Nanobody variants against L-rhamnose mutarotase

The target was L-rhamnose mutarotase from Paraburkholderia xenovorans, an enzyme that interconverts the α and β forms of L-rhamnose. The site was a hydrophobic pocket between strands and helices, bordered by a strand near the C-terminus and a short helix with exposed polar residues.

Target sequence: METIAFRMVLNPGMREEYERRHAQIWPELVDALHNAGVRDYRIFFDPDSHHLFAMLTRHNHHTMNELPQLDVMRKWWDYMADIMQTAADHTPLQQPLEPVFHLNSLS

Starting nanobody (VHH): DVQLVESGGGLVQPGGSLRLSCAASGFTFSSYAMGWFRQAPGKEREFIGTIAGSGGKAWYAVSEKGRFTISRDNSKNTLYLQMNSLRPEDTAVYYCARNRAVFGRHQFDYWGQGTLVTVSS

The predicted pose of the binder on its target:
């Protein structure tokens, strides 16, 4: 298992709509993410910058880079594209965050 | 500053093999996916493939299946391209690139200077 973080960019004023769409996240999309090896996936919103900060755990042999080949993933990104910043193919703009500190849990 | 420096290009006969290297500096190498591109004379830059930051999984353009292997050594901050069964049409300048994609394959932001591979008898 590995932990990664990245950020995406939400359009101004779209926080409630983003939350609403994820509250109704498609079951097929959830299955696709789990099958790709994604496990604990949390997204935080910064109201000052409109950045979305994501942190997830995933299997070392994950297939997240294959998600763009799935119809459900393409449809989800097409659906989300009107409220966030994306590349031309509607994949969310992404910036990996680099780890700088990890406090170990109690041993 | 982000720097990507390719090496290992040269002249090789048809059917031969060549391994290219890309030395990375100025960023946390393992945090980024990496990719290889090439540009033949008079052609647009062509995507070869990309590899995840962890180094376990690589994805290739359909046209490159079976002859090229992308790997990385995160302890050496180095990306590799192993090319086998080389053909004259593989003659190109080969570029490594840093990829911001976490999900997806095509968010490249920094490029190396390139290394020339010539396949000729």
């Amino acid at each position: 298992m590995e932990t990664i973080a990245f950020r995406m960019v939400l359009n101004p004023g779209m926080r409630e709509e983003y939350e609403r769409r994820h509250a109704q996240i498609w079951p097929e999309l959830v299955d696709a993410l789990h099958n790709a090896g994604v496990r604990d996936y949390r997204i935080f919103f910064d109201p000052d910058s409109h950045h979305l900060f994501a942190m997830l755990t995933r299997h070392n042999h994950h297939t997240m880079n294959e998600l763009p080949q799935l119809d459900v993933m393409r449809k989800w990104w097409d659906y989300m594209a009107d409220i966030m910043q994306t590349a031309a193919d509607h994949t969310p703009l992404q910036q990996p965050l680099e780890p700088v500190f990890h406090l170990n849990s109690l041993s | 500053d982000v720097q990507l420096v390719e090496s290992g290009g040269g002249l090789v006969q048809p059917g031969g093999s060549l391994r290219l290297s890309c030395a990375a500096s100025g960023f946390t190498f393992s945090s980024y996916a990496m990719g290889w591109f090439r540009q033949a004379p008079g052609k647009e830059r062509e995507f070869i493939g990309t590899i995840a930051g962890s180094g376990g999984k690589a994805w290739y353009a359909v046209s490159e299946k079976g002859r090229f292997t992308i790997s990385r050594d995160n302890s050496k901050n180095t990306l590799y391209l192993q090319m086998n069964s080389l053909r004259p049409e593989d003659t190109a300048v080969y570029y490594c690139a840093r990829n911001r994609a976490v999900f997806g394959r095509h968010q490249f932001d920094y490029w190396g200077q390139g290394t020339l591979v010539t396949v000729s008898s």

Numbering is sequential along each chain and follows no antibody scheme. Structures and changes in binding were all computed by a structure prediction model, not measured.

In the starting model, the binder's CDR3 placed F103 among target residues including F6, M64 and W77, while the backbones of binder V102 and F103 hydrogen-bonded to target Q94. In CDR1, T28 and Y32 met target E98, and in CDR2, K57 and W59 met target E66. Each variant was made from and compared with the best design so far, called the parent.

Mutating S to G at position 54 and K to T at position 57, both in CDR2, made the modelled interaction stronger. Position 54 only grazed the target near E2, before and after. Position 57 exchanged a salt bridge with target E66 for a hydrogen bond to the backbone of target H62, and binder V102 gained packing against target I4. Glycine may have let the loop settle more comfortably, although this variant did not separate the mutations. Both were carried forward.

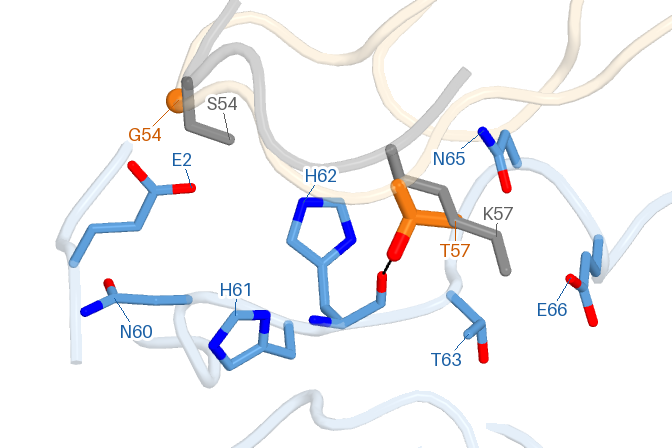
S to G at 54 and K to T at 57 near target E2, H62, N65 and E66, with old side chains gray, new ones orange and target residues blue. Dashes in these pictures mark polar contacts in a single prediction; the description keeps to bonds found in a majority of the models.

With A to P at position 58, the design ranked slightly higher and became the parent. Either residue made only glancing contact with target N65, so the contacts did not explain the gain. Proline restricts the backbone and may have steadied this end of CDR2.

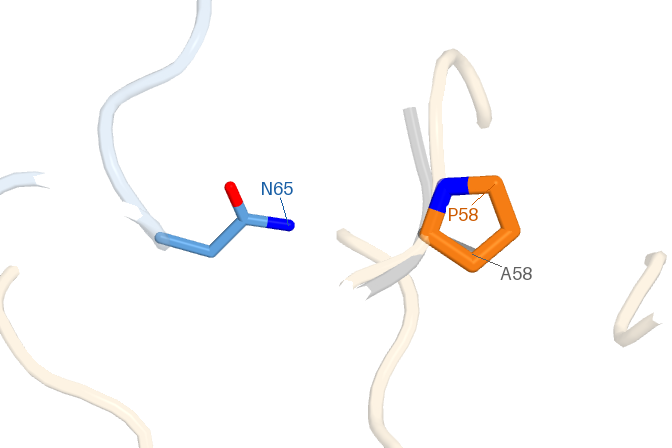
A to P at 58, beside target N65.

Combining R to T at position 100 with F to I at position 103 made the modelled interaction far weaker. In CDR3, T100 kept the hydrogen bond to the backbone of target Q94 but lost that to target Q95. Binder I103 still lay against target M64, L67 and W77, but no longer reached the target's aromatic F6 and Y41. The shorter side chains probably covered the site less well, and neither was kept.

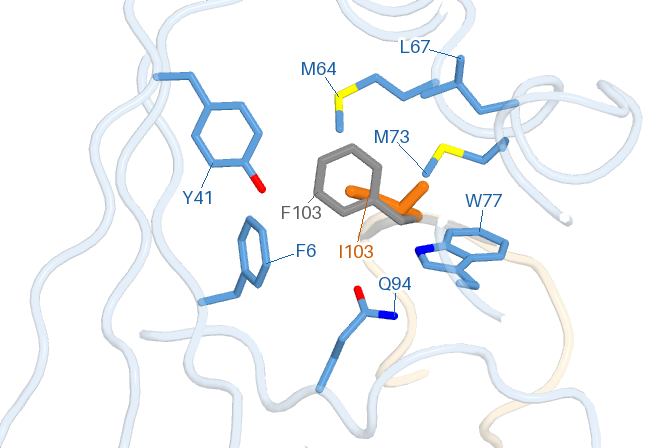
F to I at 103, among target F6, Y41, M64, L67 and W77.

A variant with V to L at position 102 and G to F at position 104 ranked far lower and was dropped. In the parent, V102 rested on target I4 and F6, while G104 skimmed target M64, N65 and P68. The variant could not be placed reliably, so its contacts were unknown. Extra bulk beside binder F103 may have kept the loop from seating.

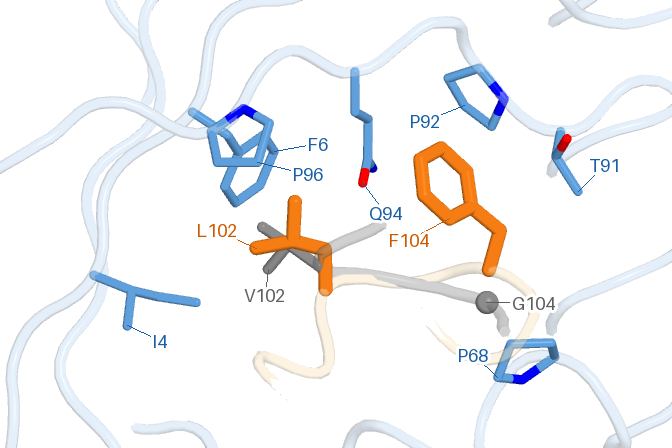
V to L at 102 and G to F at 104, with target I4, F6, P68 and Q94.

Returning G to S at position 54 and P to A at position 58 weakened the modelled interaction, and the parent stayed. Both positions remained at the fringe of the interface, yet binder W59 lost its packing on target N65, as did binder V102 on target I4. This suggested that the glycine and proline pair acted indirectly, through loop shape.

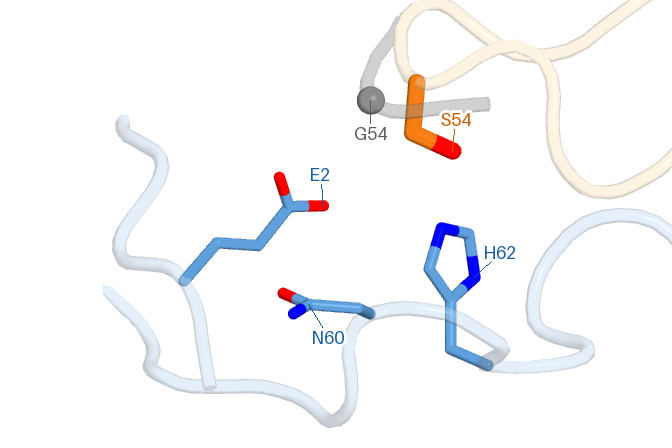
G to S at 54, near target E2, N60 and H62.

Changing Y to V at position 32, in CDR1, sent the design far down the ranking. The tyrosine had hydrogen-bonded to target Q95 and E98 and lain against target P96 and E98. Valine has neither that reach nor a hydroxyl, which may be why no dependable binding arrangement emerged. The tyrosine was retained.

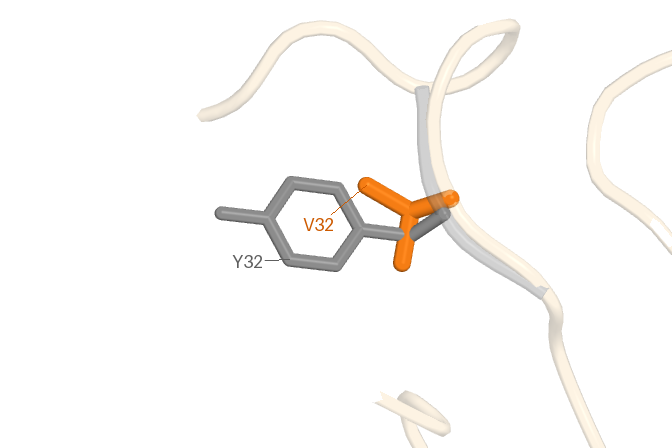
Y to V at 32, with the old binder laid onto the new pose and no target residue close enough to draw.

The modelled interaction got slightly stronger with T to K at position 57, which restored the starting residue. Lysine kept the backbone hydrogen bond that threonine made to target N65 in the parent and recovered the salt bridge with target E66. Binder F103 also gained contact with target L56. Charge pairing plausibly helped, which suggested that the earlier gain had owed more to binder G54 than to T57. This variant became the parent.

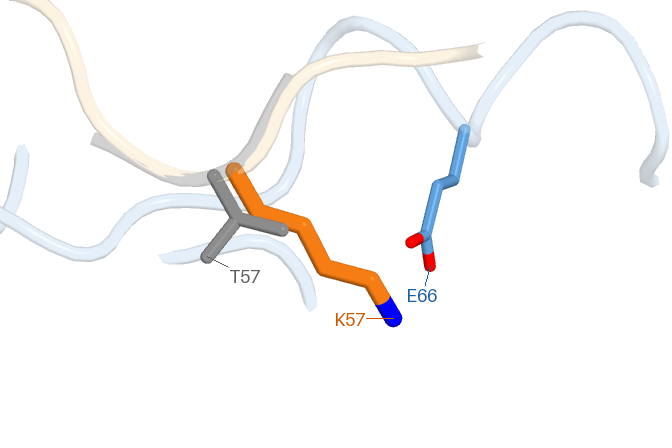
T to K at 57, beside target E66.

Mutating R to L at position 105, in CDR3, left the ranking about level. Arginine had hydrogen-bonded to target Q69 and the backbone of target N65 and leaned on target P68, whereas leucine simply packed against N65. Those polar contacts apparently added little net benefit, perhaps because water competes for them. The mutation was not carried forward.

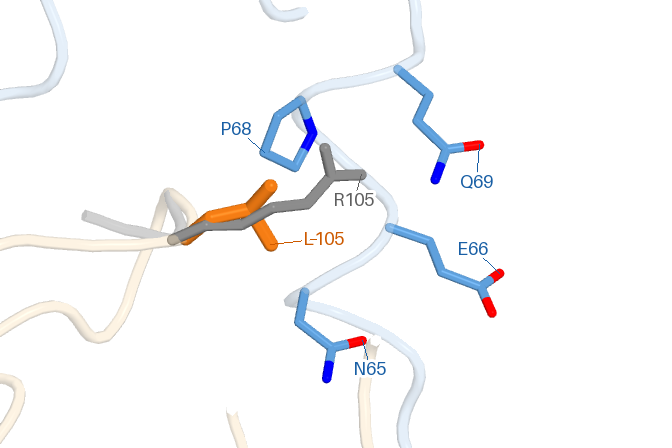
R to L at 105, with target N65, E66, P68 and Q69.

The variant carrying F to Q at position 103 ranked lower and was set aside. Phenylalanine had contacted target F6, L33, Y41, L56, M64 and L67. Glutamine preserved the backbone hydrogen bond to target Q94 but packed only against target F6 and Q94. A polar amide was probably a poor match for this largely nonpolar pocket.

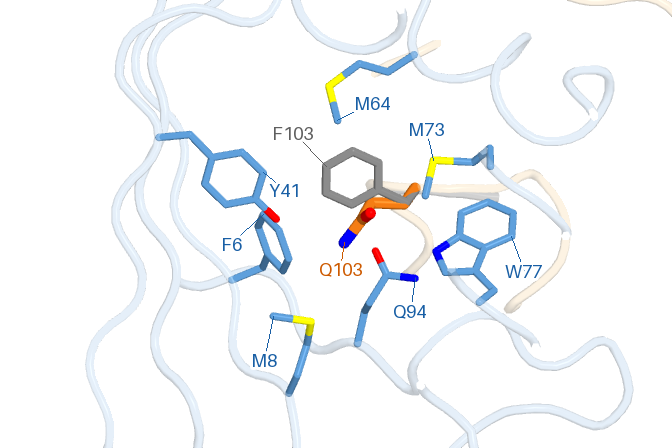
F to Q at 103, among target F6, Y41, M64, W77 and Q94.

Together, K to I at position 57 and R to N at position 105 gave a weaker modelled interaction. Both positions still hydrogen-bonded to target N65, but the salt bridge to target E66 disappeared, along with the bonds from binder R105 and W59 to target Q69. Losing positive charge near E66 was a plausible cause, though neither mutation was tested alone. The parent was unchanged.

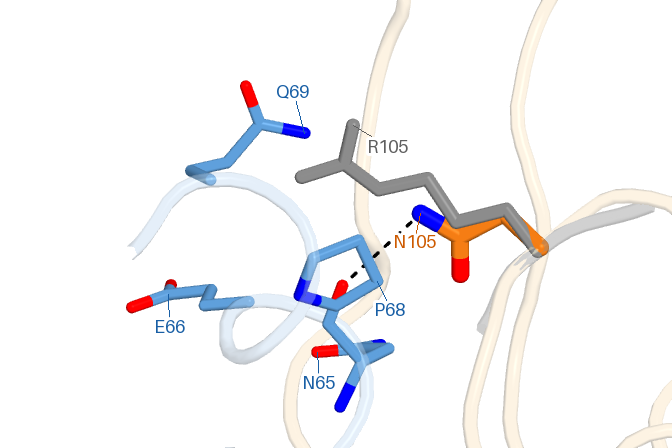
R to N at 105, near target N65, E66, P68 and Q69.

After G to Y at position 104, the design ranked far lower and was discarded. Glycine had sat lightly against target P68, W77 and T91, and the tyrosine variant had no trustworthy placement. The loop tip may lack room for a ring, or may need a backbone shape that glycine adopts easily.

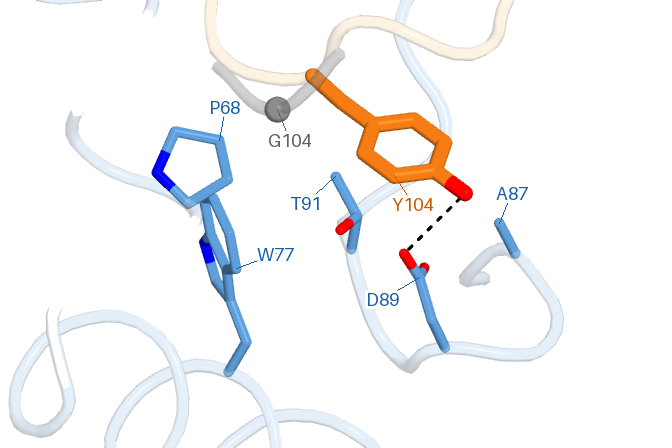
G to Y at 104, with target P68, W77 and T91.

Pairing Y to F at position 32 with W to Y at position 59 left the modelled interaction far weaker, and neither was kept. Phenylalanine lacked the hydroxyl available for bonding to target Q95 and E98, while tyrosine replaced an indole that had packed on target N65 and bonded to target Q69. The new complex was too uncertain to interpret, and either mutation could have been responsible.

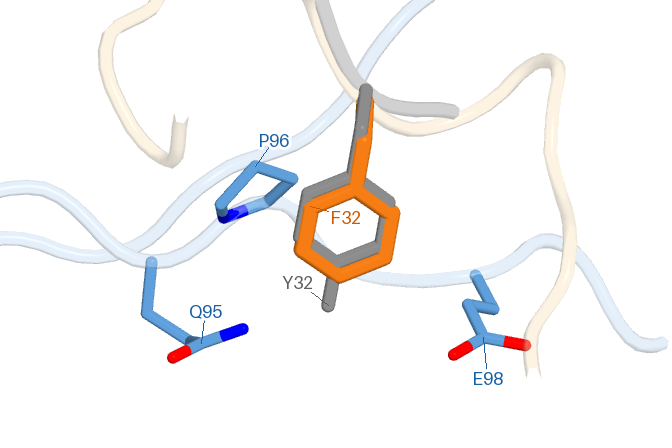
Y to F at 32, with target Q95, P96 and E98.

The ranking hardly moved with A to D at position 52 and R to N at position 105. In CDR2, where alanine had only brushed target H62, aspartate hydrogen-bonded to it and formed a salt bridge with target R58, but also approached the like-charged target E2. Binder N105 engaged target T91 in place of the helix that arginine had contacted. Gains and losses may have cancelled, and the parent was retained.

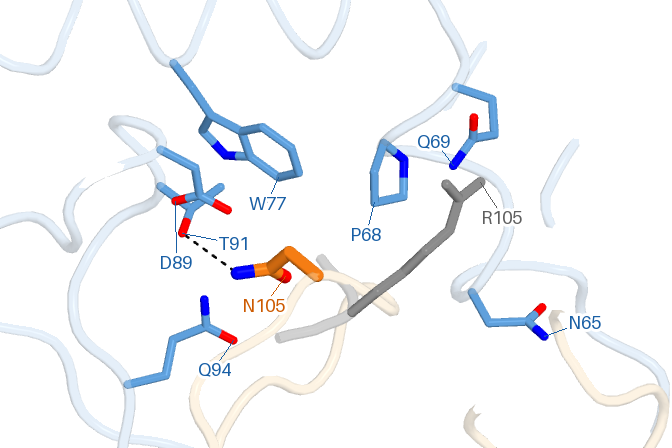
R to N at 105, with target N65, P68, Q69 and T91.

A variant combining Y to L at position 32 and F to I at position 103 ranked far lower and was not adopted. It removed the rings that had met target P96 and E98 on the strand and target F6 and Y41 in the pocket, and it yielded no reliable pose. Hydrophobic character alone appeared insufficient at one or both positions.

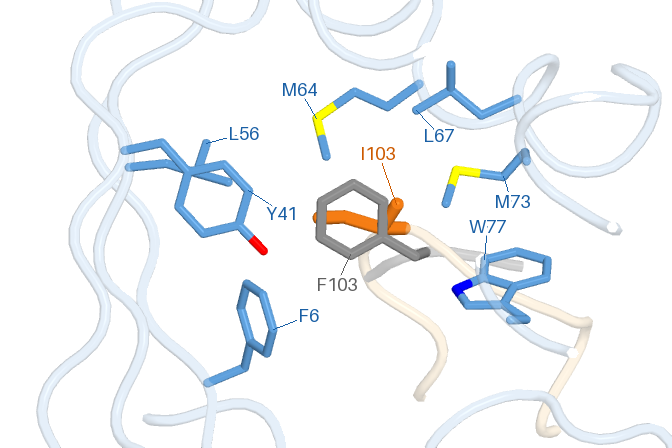
F to I at 103, with target F6, Y41, L56, M64 and L67.

The best design was the variant that restored binder K57, differing from the start by S to G at position 54 and A to P at position 58. It ranked far higher than the start, and its interface was predicted with moderate confidence.

Final sequence: DVQLVESGGGLVQPGGSLRLSCAASGFTFSSYAMGWFRQAPGKEREFIGTIAGGGGKPWYAVSEKGRFTISRDNSKNTLYLQMNSLRPEDTAVYYCARNRAVFGRHQFDYWGQGTLVTVSS

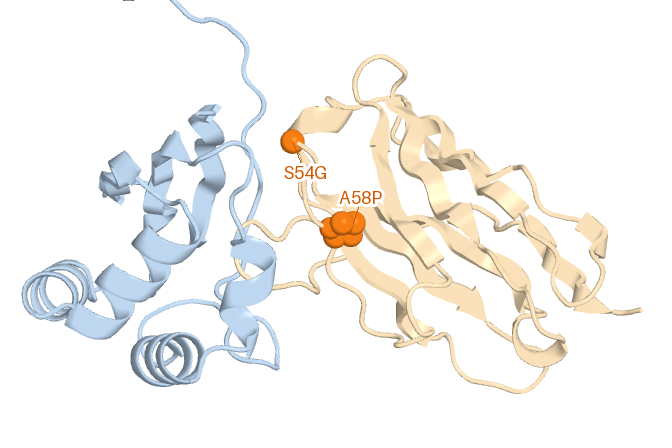
The whole final complex, with the target pale blue, the binder pale orange and side chains that differ from the start as orange spheres.

Overall, the predictions favored a binder with an aromatic F103 in the hydrophobic pocket, flanked by compact V102 and G104, and with Y32 offering a ring and hydroxyl to the target strand from Q95 to E98. Binder R100 lay along the same strand, though it was never changed alone. In CDR2 they favored G54 and P58, probably for loop shape, and slightly preferred a positive K57 opposite target E66, with binder W59 retained nearby. Binder position 105 was more tolerant. The predictions argued against bulk at 104, a polar side chain at 103, and variants that gave up the tyrosine at 32 or the ring at 103.